Side-chain changes in a minibinder against a YceI-like protein

The target was a lipid/polyisoprenoid-binding YceI-like domain-containing protein from Actinomycetota: MSIVADTSAAVIPSGTWSIDPSHSTVEFQIKHLGLATVKGRAPVVAGSIEGGPQPSIEGTVAVSSITTFDETRDGHLQSPDFFDAERYPELRFVSTGVEIQGDTLVVQGDLTIKGVTRPVELRGVFAGTGIDPWGNERIGIELAGTIDRNEFGVSWNAPLPGGGFLLPDVVQLSASFSAVKAA

The starting design was a 71-residue minibinder: GMTDEELFEKVREDGKEILKEEKPKDLDEFKNDLINYAIFLLEENDGRVALSEEEKDKVEEIAKELWEESQ

A model of the two together, with the target as the first chain:
């Protein structure tokens, strides 16, 4: 495999780039009991990136694919207490603005969780371009940000007898995309 | 795993502290607090993420008793 990333590029190359689910993931992090970090991840099952002067990014995650590597917790996450996967099987992001400020990729967009749509800002990098061993052009993008899960109705929590609650409100998000140039 | 007796005893014992610390605004909020605490206990001890209808009714009864004792 001979992939050479050109990190000097400040512009997402023109064209339509299809997100590759095998190399594209989202991750979330939340503290449990204020002590341990629980991490969840899922592949991006569908999405595209438009490059050029009017760039755009959109992506979809299947709620059923989210894992925290604990079957019991994953089952709770699928329930109405959290994502309510039977009614809301997908998470969806659609950008409303994409720009590069210096070395920083800044993405504004509408995030939909549990049927509720809220604007979010994600920041990261355009990681570069490459050619895979099969000759396909690829781009890489990395983004991060935070949300307040209560704004999406993902608000289950448990009080603790010593005071406070099991889970914080703020969830750390990150995403890493590899996308292949479409025709 | 946790028997029903163990669950309800724990919920009652810890529910006194939860009521004192969180000062829920009304009985309905306190019932919800103890239901979610019971789910937490079952998840941690039995790998369960929901209460049966009977368990929910009992937890709500415990919440009502503790609430009335504190008023």
């Amino acid at each position: 495999m001979s992939i050479v990333a050109d990190t000097s590029a400040a512009v997402i190359p023109s064209g339509t780039w299809s997100i590759d689910p095998s190399h594209s993931t989202v991750e979330f992090q939340i503290k449990h009991l204020g002590l341990a970090t629980v991490k969840g991840r899922a592949p991006v099952v569908a999405g595209s990136i438009e490059g050029g002067p009017q760039p755009s990014i959109e992506g979809t995650v299947a709620v059923s694919s989210i894992t925290t590597f604990d079957e019991t917790r994953d089952g709770h996450l699928q329930s109405p207490d959290f994502f309510d996967a039977e009614r809301y099987p997908e998470l969806r992001f659609v950008s409303t603005g994409v720009e590069i400020q210096g070395d920083t990729l800044v993405v504004q967009g509408d995030l939909t969780i549990k049927g509720v749509t809220r604007p979010v800002e994600l920041r990261g990098v355009f990681a570069g371009t490459g050619i895979d061993p099969w000759g396909n052009e690829r781009i890489g993008i990395e983004l991060a940000g935070t949300i307040d899960r209560n704004e999406f109705g993902v608000s289950w929590n448990a009080p603790l007898p010593g005071g406070g609650f099991l889970l914080p409100d703020v969830v750390q998000l990150s995403a890493s995309f590899s996308a292949v140039k479409a025709a | 795993g946790m028997t029903d007796e163990e669950l309800f005893e724990k919920v009652r014992e810890d529910g006194k502290e939860i009521l004192k610390e969180e000062k829920p605004k009304d009985l309905d909020e306190f019932k919800n607090d103890l239901i979610n605490y019971a789910i937490f206990l079952l998840e941690e001890n039995d790998g369960r993420v929901a209460l049966s209808e009977e368990e929910k009714d009992k937890v709500e009864e415990i919440a009502k008793e503790l609430w009335e004792e504190s008023q």

The site had two main parts: a target loop from Trp156 to Leu166, rich in proline, glycine and hydrophobic side chains, and a helical patch around Thr72 and His76. The binder's first helix lay along target residues Pro159 to Phe165. Its second helix spanned both parts, with Asn36 hydrogen-bonded to target Trp156 and the Asn157 backbone, and Glu43 to target His76. All structures and binding outcomes here were computed predictions, not measurements.

1. Carrying isoleucine 39 to leucine, phenylalanine 40 to alanine and valine 49 to methionine, the binder was predicted to bind worse than the starting design, the initial baseline. Position 39 moved from target Trp156 to His76, and position 49 from His76 to Thr72 and Gly75. Ala40 scarcely reached target Leu166, where the ring had rested. New contacts appeared elsewhere, but probably could not repay the lost hydrophobic packing.

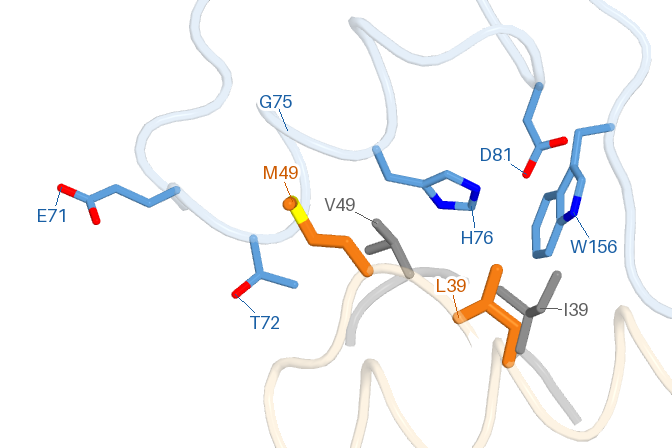
Valine 49 to methionine and isoleucine 39 to leucine near target Thr72, Gly75, His76 and Trp156, with old side chains gray, new ones orange and target residues blue. Dashes in these pictures mark polar contacts in a single prediction; the text goes by what most predictions agree on, which may be fewer bonds.

2. Glutamate 21 to leucine, aspartate 33 to valine and glutamate 43 to lysine together appeared severely detrimental to predicted binding. The old residues had met target Gly163, Pro159 and the Thr72/His76 patch, respectively. The variant could not be placed reliably, so there were no new contacts to interpret.

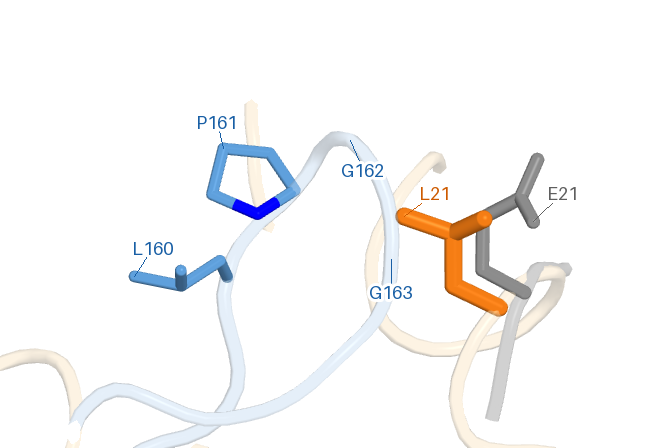
Glutamate 21 to leucine, overlaid on the baseline pose near target Pro161 to Gly163.

3. With glutamate 17 to glutamine, glutamate 43 to tryptophan and glutamate 44 to histidine, the modelled interaction lost much of its strength. No dependable pose emerged. The changes removed three negative charges and put a bulky ring where Glu43 had bonded to target His76; either could have mattered.

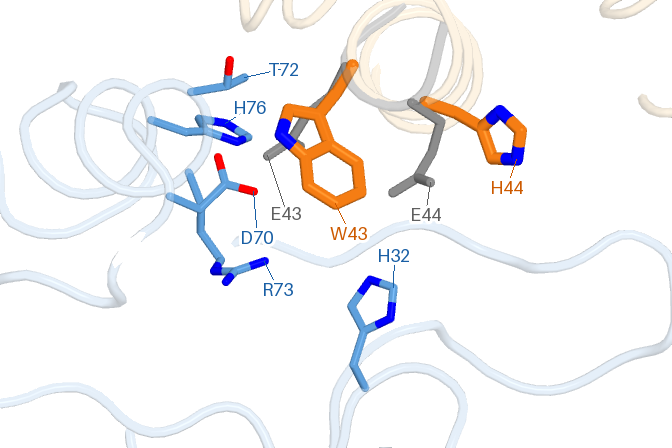
Glutamate 43 to tryptophan and glutamate 44 to histidine, overlaid on the baseline pose near target His32, Thr72 and His76.

4. After changing glutamate 17 to lysine and valine 49 to threonine, expected affinity was on par with the baseline, which was kept. Lys17 still lay against target Pro161, and Thr49 against His76. Lysine and glutamate both offer a proline an aliphatic stem, and threonine resembles valine in shape, which may explain the tolerance.

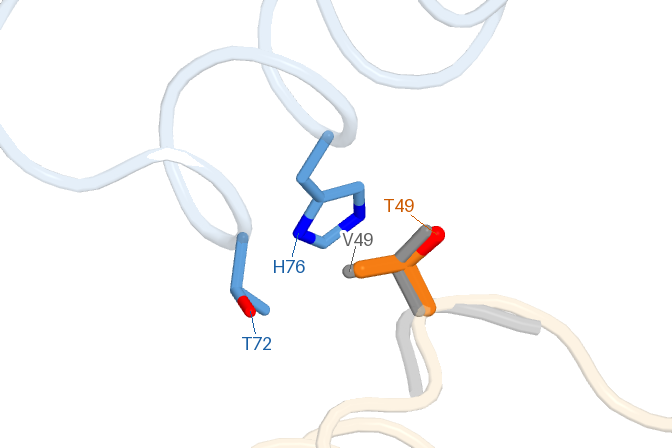
Valine 49 to threonine beside target Thr72 and His76.

5. Carrying glutamate 17 to arginine, tyrosine 37 to asparagine and glutamate 43 to glutamine, the binder was predicted to bind far worse. Its placement was uncertain. Tyr37 had covered target Pro159 and Pro161, and aromatic rings pack well against proline, so its loss was a plausible but unisolated cause.

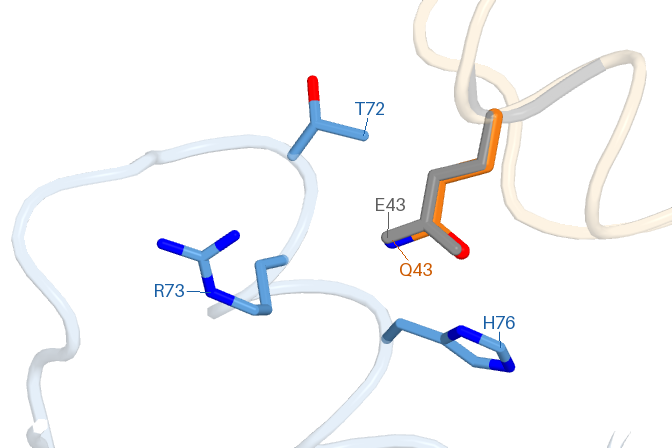
Glutamate 43 to glutamine, overlaid on the baseline pose near target Thr72, Arg73 and His76.

6. Isoleucine 18 to leucine, asparagine 36 to leucine and glutamate 44 to lysine appeared highly damaging to computed binding. The pose was unresolved, but a leucine side chain cannot form the hydrogen bonds Asn36 had made to target Trp156 and Asn157. Reshaping Ile18 against the target prolines may also have contributed.

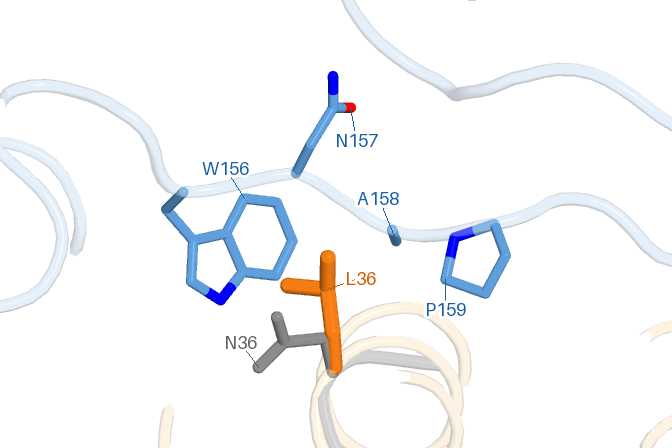
Asparagine 36 to leucine, overlaid on the baseline pose near target Trp156 and Asn157.

7. With isoleucine 18 to valine, aspartate 33 to glutamate and isoleucine 39 to valine, the predicted interaction weakened greatly. No trustworthy arrangement remained, although each change added or removed just one carbon. The old residues had touched target Pro159, Pro161 and Trp156, suggesting that the fit there was sensitive to side-chain size.

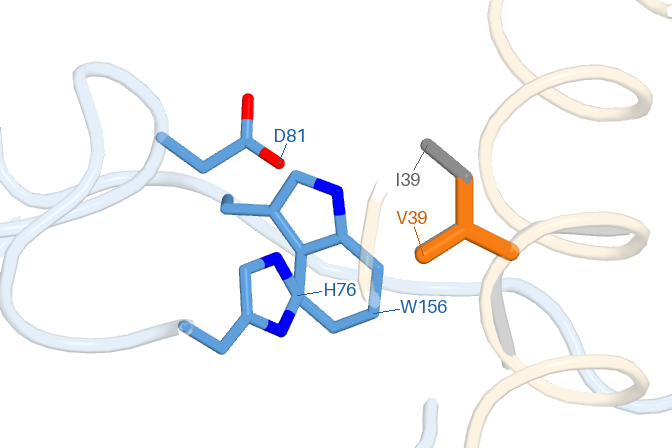
Isoleucine 39 to valine, overlaid on the baseline pose near target His76, Asp81 and Trp156.

8. After changing aspartate 14 to glutamate, glutamate 17 to lysine and glutamate 21 to aspartate, binding was expected to be far looser. The complex was poorly defined. Since Lys17 had been tolerated in variant 4, suspicion fell on the altered lengths at 14 and 21, which had met target Pro161 and Gly163.

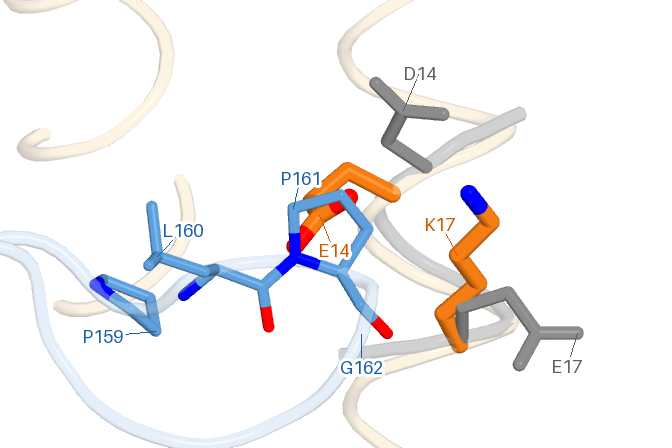
Aspartate 14 to glutamate and glutamate 17 to lysine, overlaid on the baseline pose near target Pro161.

9. Carrying glutamate 17 to valine, glutamate 21 to proline and valine 49 to glutamine, the binder was modelled as binding far worse. Its contacts could not be assigned. Proline lacks a backbone amide hydrogen and may have disturbed the first helix where it faced target Gly163.

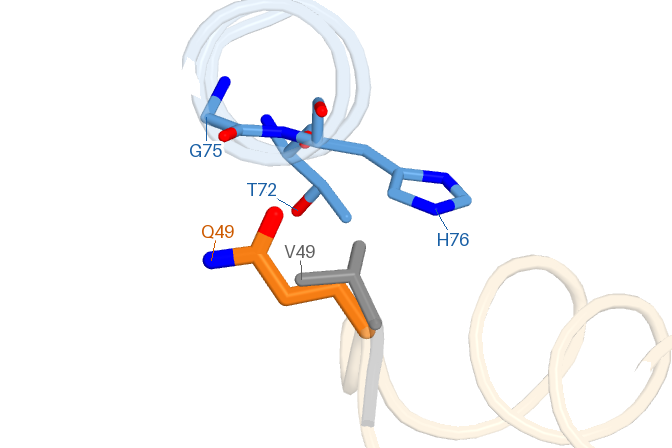
Valine 49 to glutamine near target Thr72, Gly75 and His76.

10. Glutamate 17 to lysine, aspartate 33 to leucine and phenylalanine 40 to tyrosine appeared beneficial to predicted binding, and all three entered the baseline. Leu33 retained target Pro159 and reached Phe165, Tyr40 retained target Leu166 and added Ala158, and Lys17 stayed on target Pro161. Meanwhile, Ile18 gave up target Pro161, and Asn36 gave up Ala158. Replacing a carboxylate with leucine beside two nonpolar rings made chemical sense, though the gain belonged to the set.

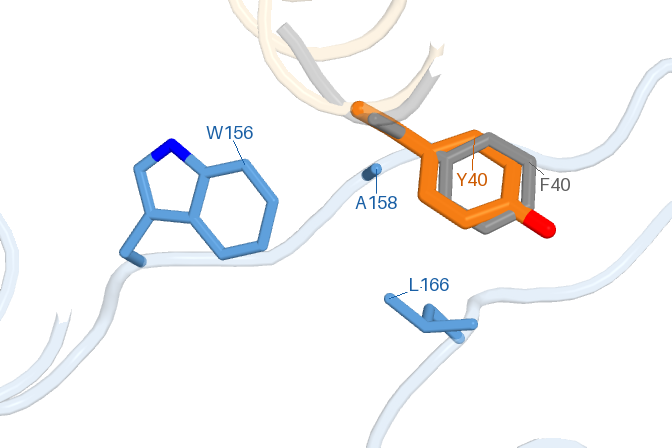
Phenylalanine 40 to tyrosine beside target Trp156, Ala158 and Leu166.

11. With leucine 33 to valine and glycine 47 to alanine, the computed interaction lost strength against the new baseline. Val33 touched target Pro159 but fell short of Phe165, while Ala47, like the glycine, only grazed target Thr72. This suggested that leucine's reach mattered, although losing a flexible loop glycine could also have carried a cost.

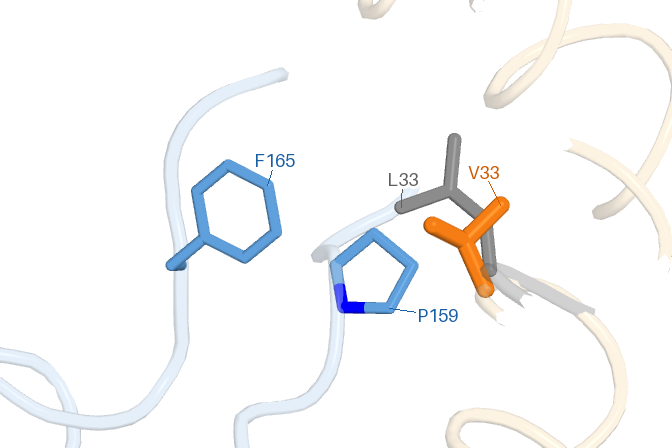
Leucine 33 to valine beside target Pro159 and Phe165.

12. After changing aspartate 14 to phenylalanine, asparagine 36 to tyrosine and glutamate 43 to serine, predicted affinity fell far below the baseline. There was no reliable pose to inspect. As in variant 6, the compact amide bonded to target Trp156 and Asn157 was gone, but again alongside other changes.

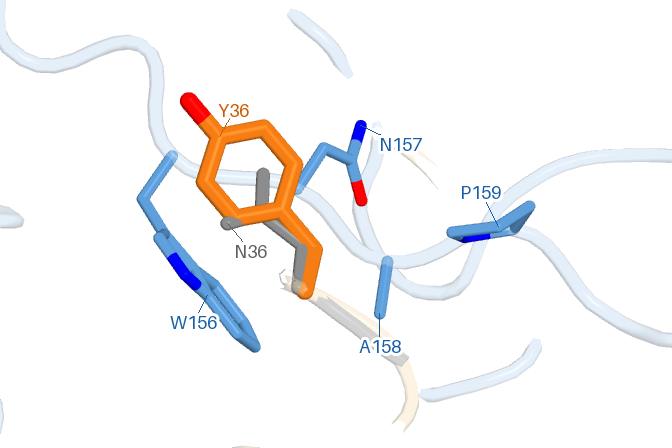
Asparagine 36 to tyrosine, overlaid on the baseline pose near target Trp156 and Asn157.

13. Carrying lysine 17 to asparagine, glutamate 21 to glutamine and glutamate 43 to lysine, the binder was expected to bind far worse. Asn17 and Gln21 kept their contacts along target Pro161 to Gly163. Lys43, however, left target Thr72, lost the His76 hydrogen bond and lay against Arg73. Charge repulsion was a reasonable suspect, consistent with variant 2, which also carried Lys43.

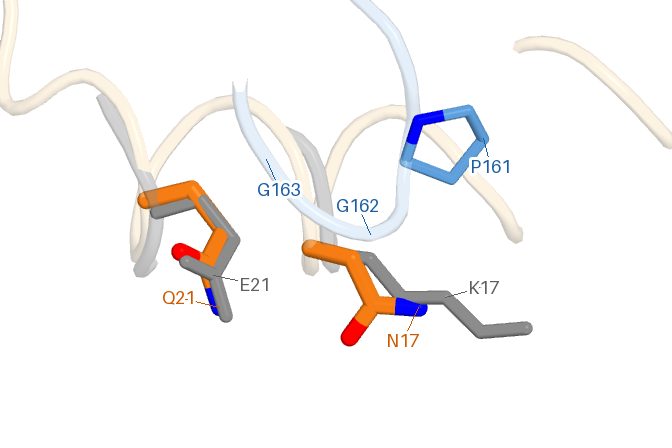
Glutamate 21 to glutamine and lysine 17 to asparagine beside target Pro161 to Gly163.

14. Glutamate 22 to asparagine and glutamate 43 to glutamine together appeared inconsequential for modelled binding, and the baseline stood. Glu22 had bonded to the target's Gly164 backbone and leaned on Phe165; Asn22 merely brushed that loop. Gln43 kept target Thr72 without bonding to His76. Neither hydrogen bond therefore seemed essential.

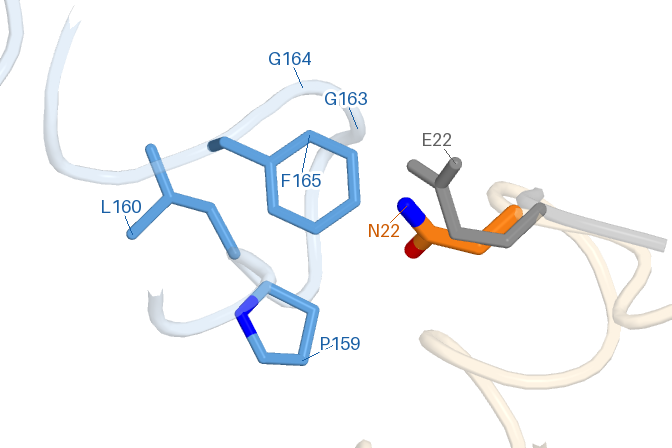
Glutamate 22 to asparagine near target Gly164 and Phe165.

15. With glutamate 22 to asparagine and valine 49 to serine, the predicted interaction gained strength, and both changes joined the baseline. Asn22 again traded its contacts with target Gly164 and Phe165 for a glancing approach, while Ser49 sat against target His76 as valine had. The contacts did not explain the gain, and neither change was tested alone.

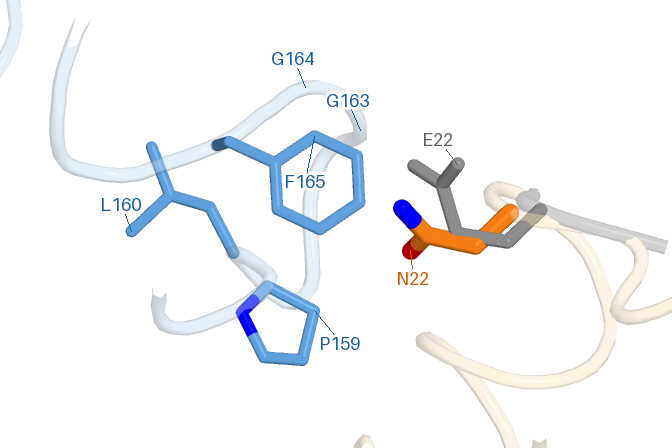
Glutamate 22 to asparagine near target Pro159, Leu160, Gly164 and Phe165.

16. After changing glutamate 21 to isoleucine and asparagine 22 to serine, computed binding was far looser than the updated baseline. The binder found no convincing position. Glu21 had lain along target Gly162 and Gly163, whose exposed backbone may suit a branched hydrophobic residue poorly. Every replacement at 21, polar or not, had accompanied a large loss, though never alone.

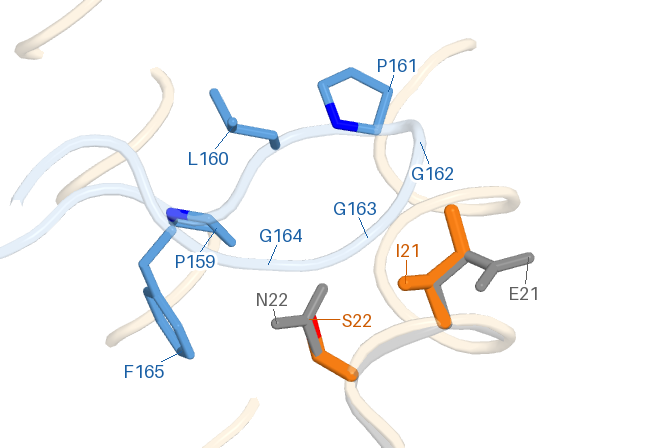
Glutamate 21 to isoleucine and asparagine 22 to serine, overlaid on the baseline pose near target Pro159 to Phe165.

17. Carrying glutamate 44 to methionine and arginine 48 to tyrosine, the binder was predicted to bind worse. The old residues had only skimmed target His32 and Thr72. Met44 found no consistent partner, while Tyr48 settled on target His76 and Ser79, and binder Ser49 lost its His76 contact. The ring may have displaced a more useful interaction.

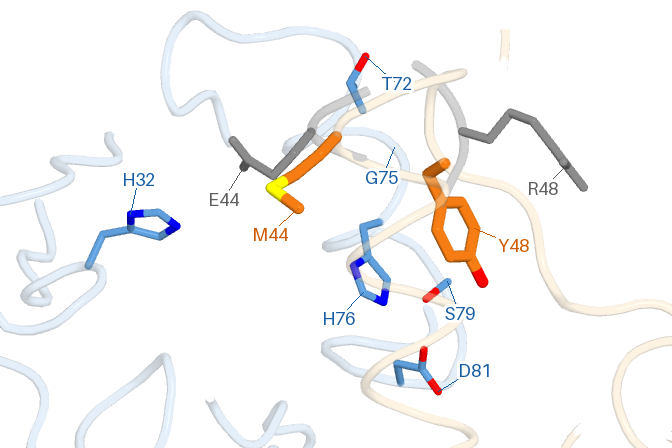
Arginine 48 to tyrosine and glutamate 44 to methionine near target His32, His76 and Ser79.

18. Glutamate 43 to tyrosine and glycine 47 to asparagine appeared to make little difference to predicted binding, and were not kept. Tyr43 exchanged the hydrogen bond to target His76 for bonds to Asp70 and Arg73, and Asn47 bonded to target Thr72, which glycine had hardly reached. Such polar bonds may only have repaid the cost of displacing water.

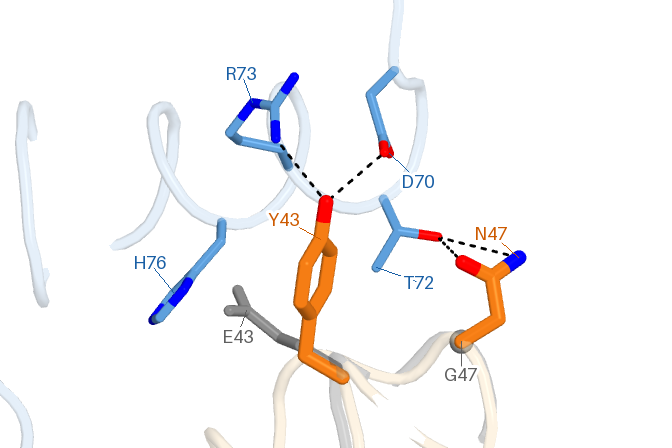
Glutamate 43 to tyrosine and glycine 47 to asparagine beside target Asp70, Thr72, Arg73 and His76.

The best design overall was variant 15, carrying Lys17, Asn22, Leu33, Tyr40 and Ser49. It had a confidently modelled interface and was predicted to bind far better than the start.

Its sequence was: GMTDEELFEKVREDGKKILKENKPKDLDEFKNLLINYAIYLLEENDGRSALSEEEKDKVEEIAKELWEESQ

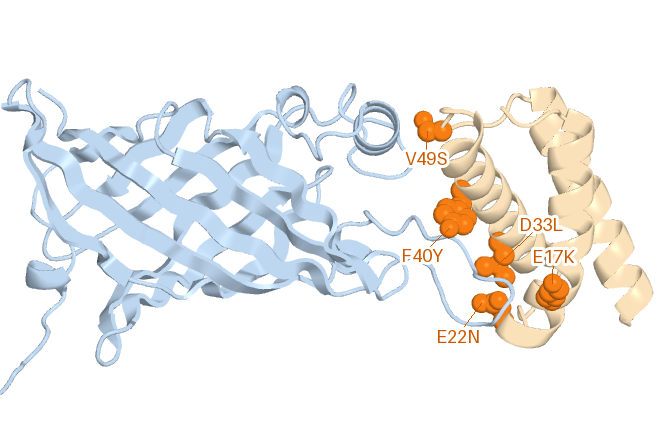
The final complex, with the target pale blue, the binder pale orange and side chains differing from the start as orange spheres.

For this target, the predictions favored close, largely nonpolar coverage of the Trp156 to Leu166 loop, although grouped changes left each individual preference an inference. That meant binder Leu33 long enough to span target Pro159 and Phe165, aromatic Tyr37 on the prolines, aromatic Tyr40 on Ala158 and Leu166, and isoleucines at 18 and 39 against Pro159 and Trp156, respectively. They also favored keeping the hydrogen-bonding amide of binder Asn36, with Asp14, Glu21 and a long side chain at 17 along target Pro161 to Gly163. Binder Asn22 and a small, polar Ser49 were favored as a pair. At the target's helical patch, binder position 43 tolerated glutamate, glutamine or tyrosine, and extra hydrogen bonds brought no evident gain. The predictions argued against lysine there near target Arg73, against shrinking the binder's hydrophobic contacts, and against replacing its Asn36 or Glu21.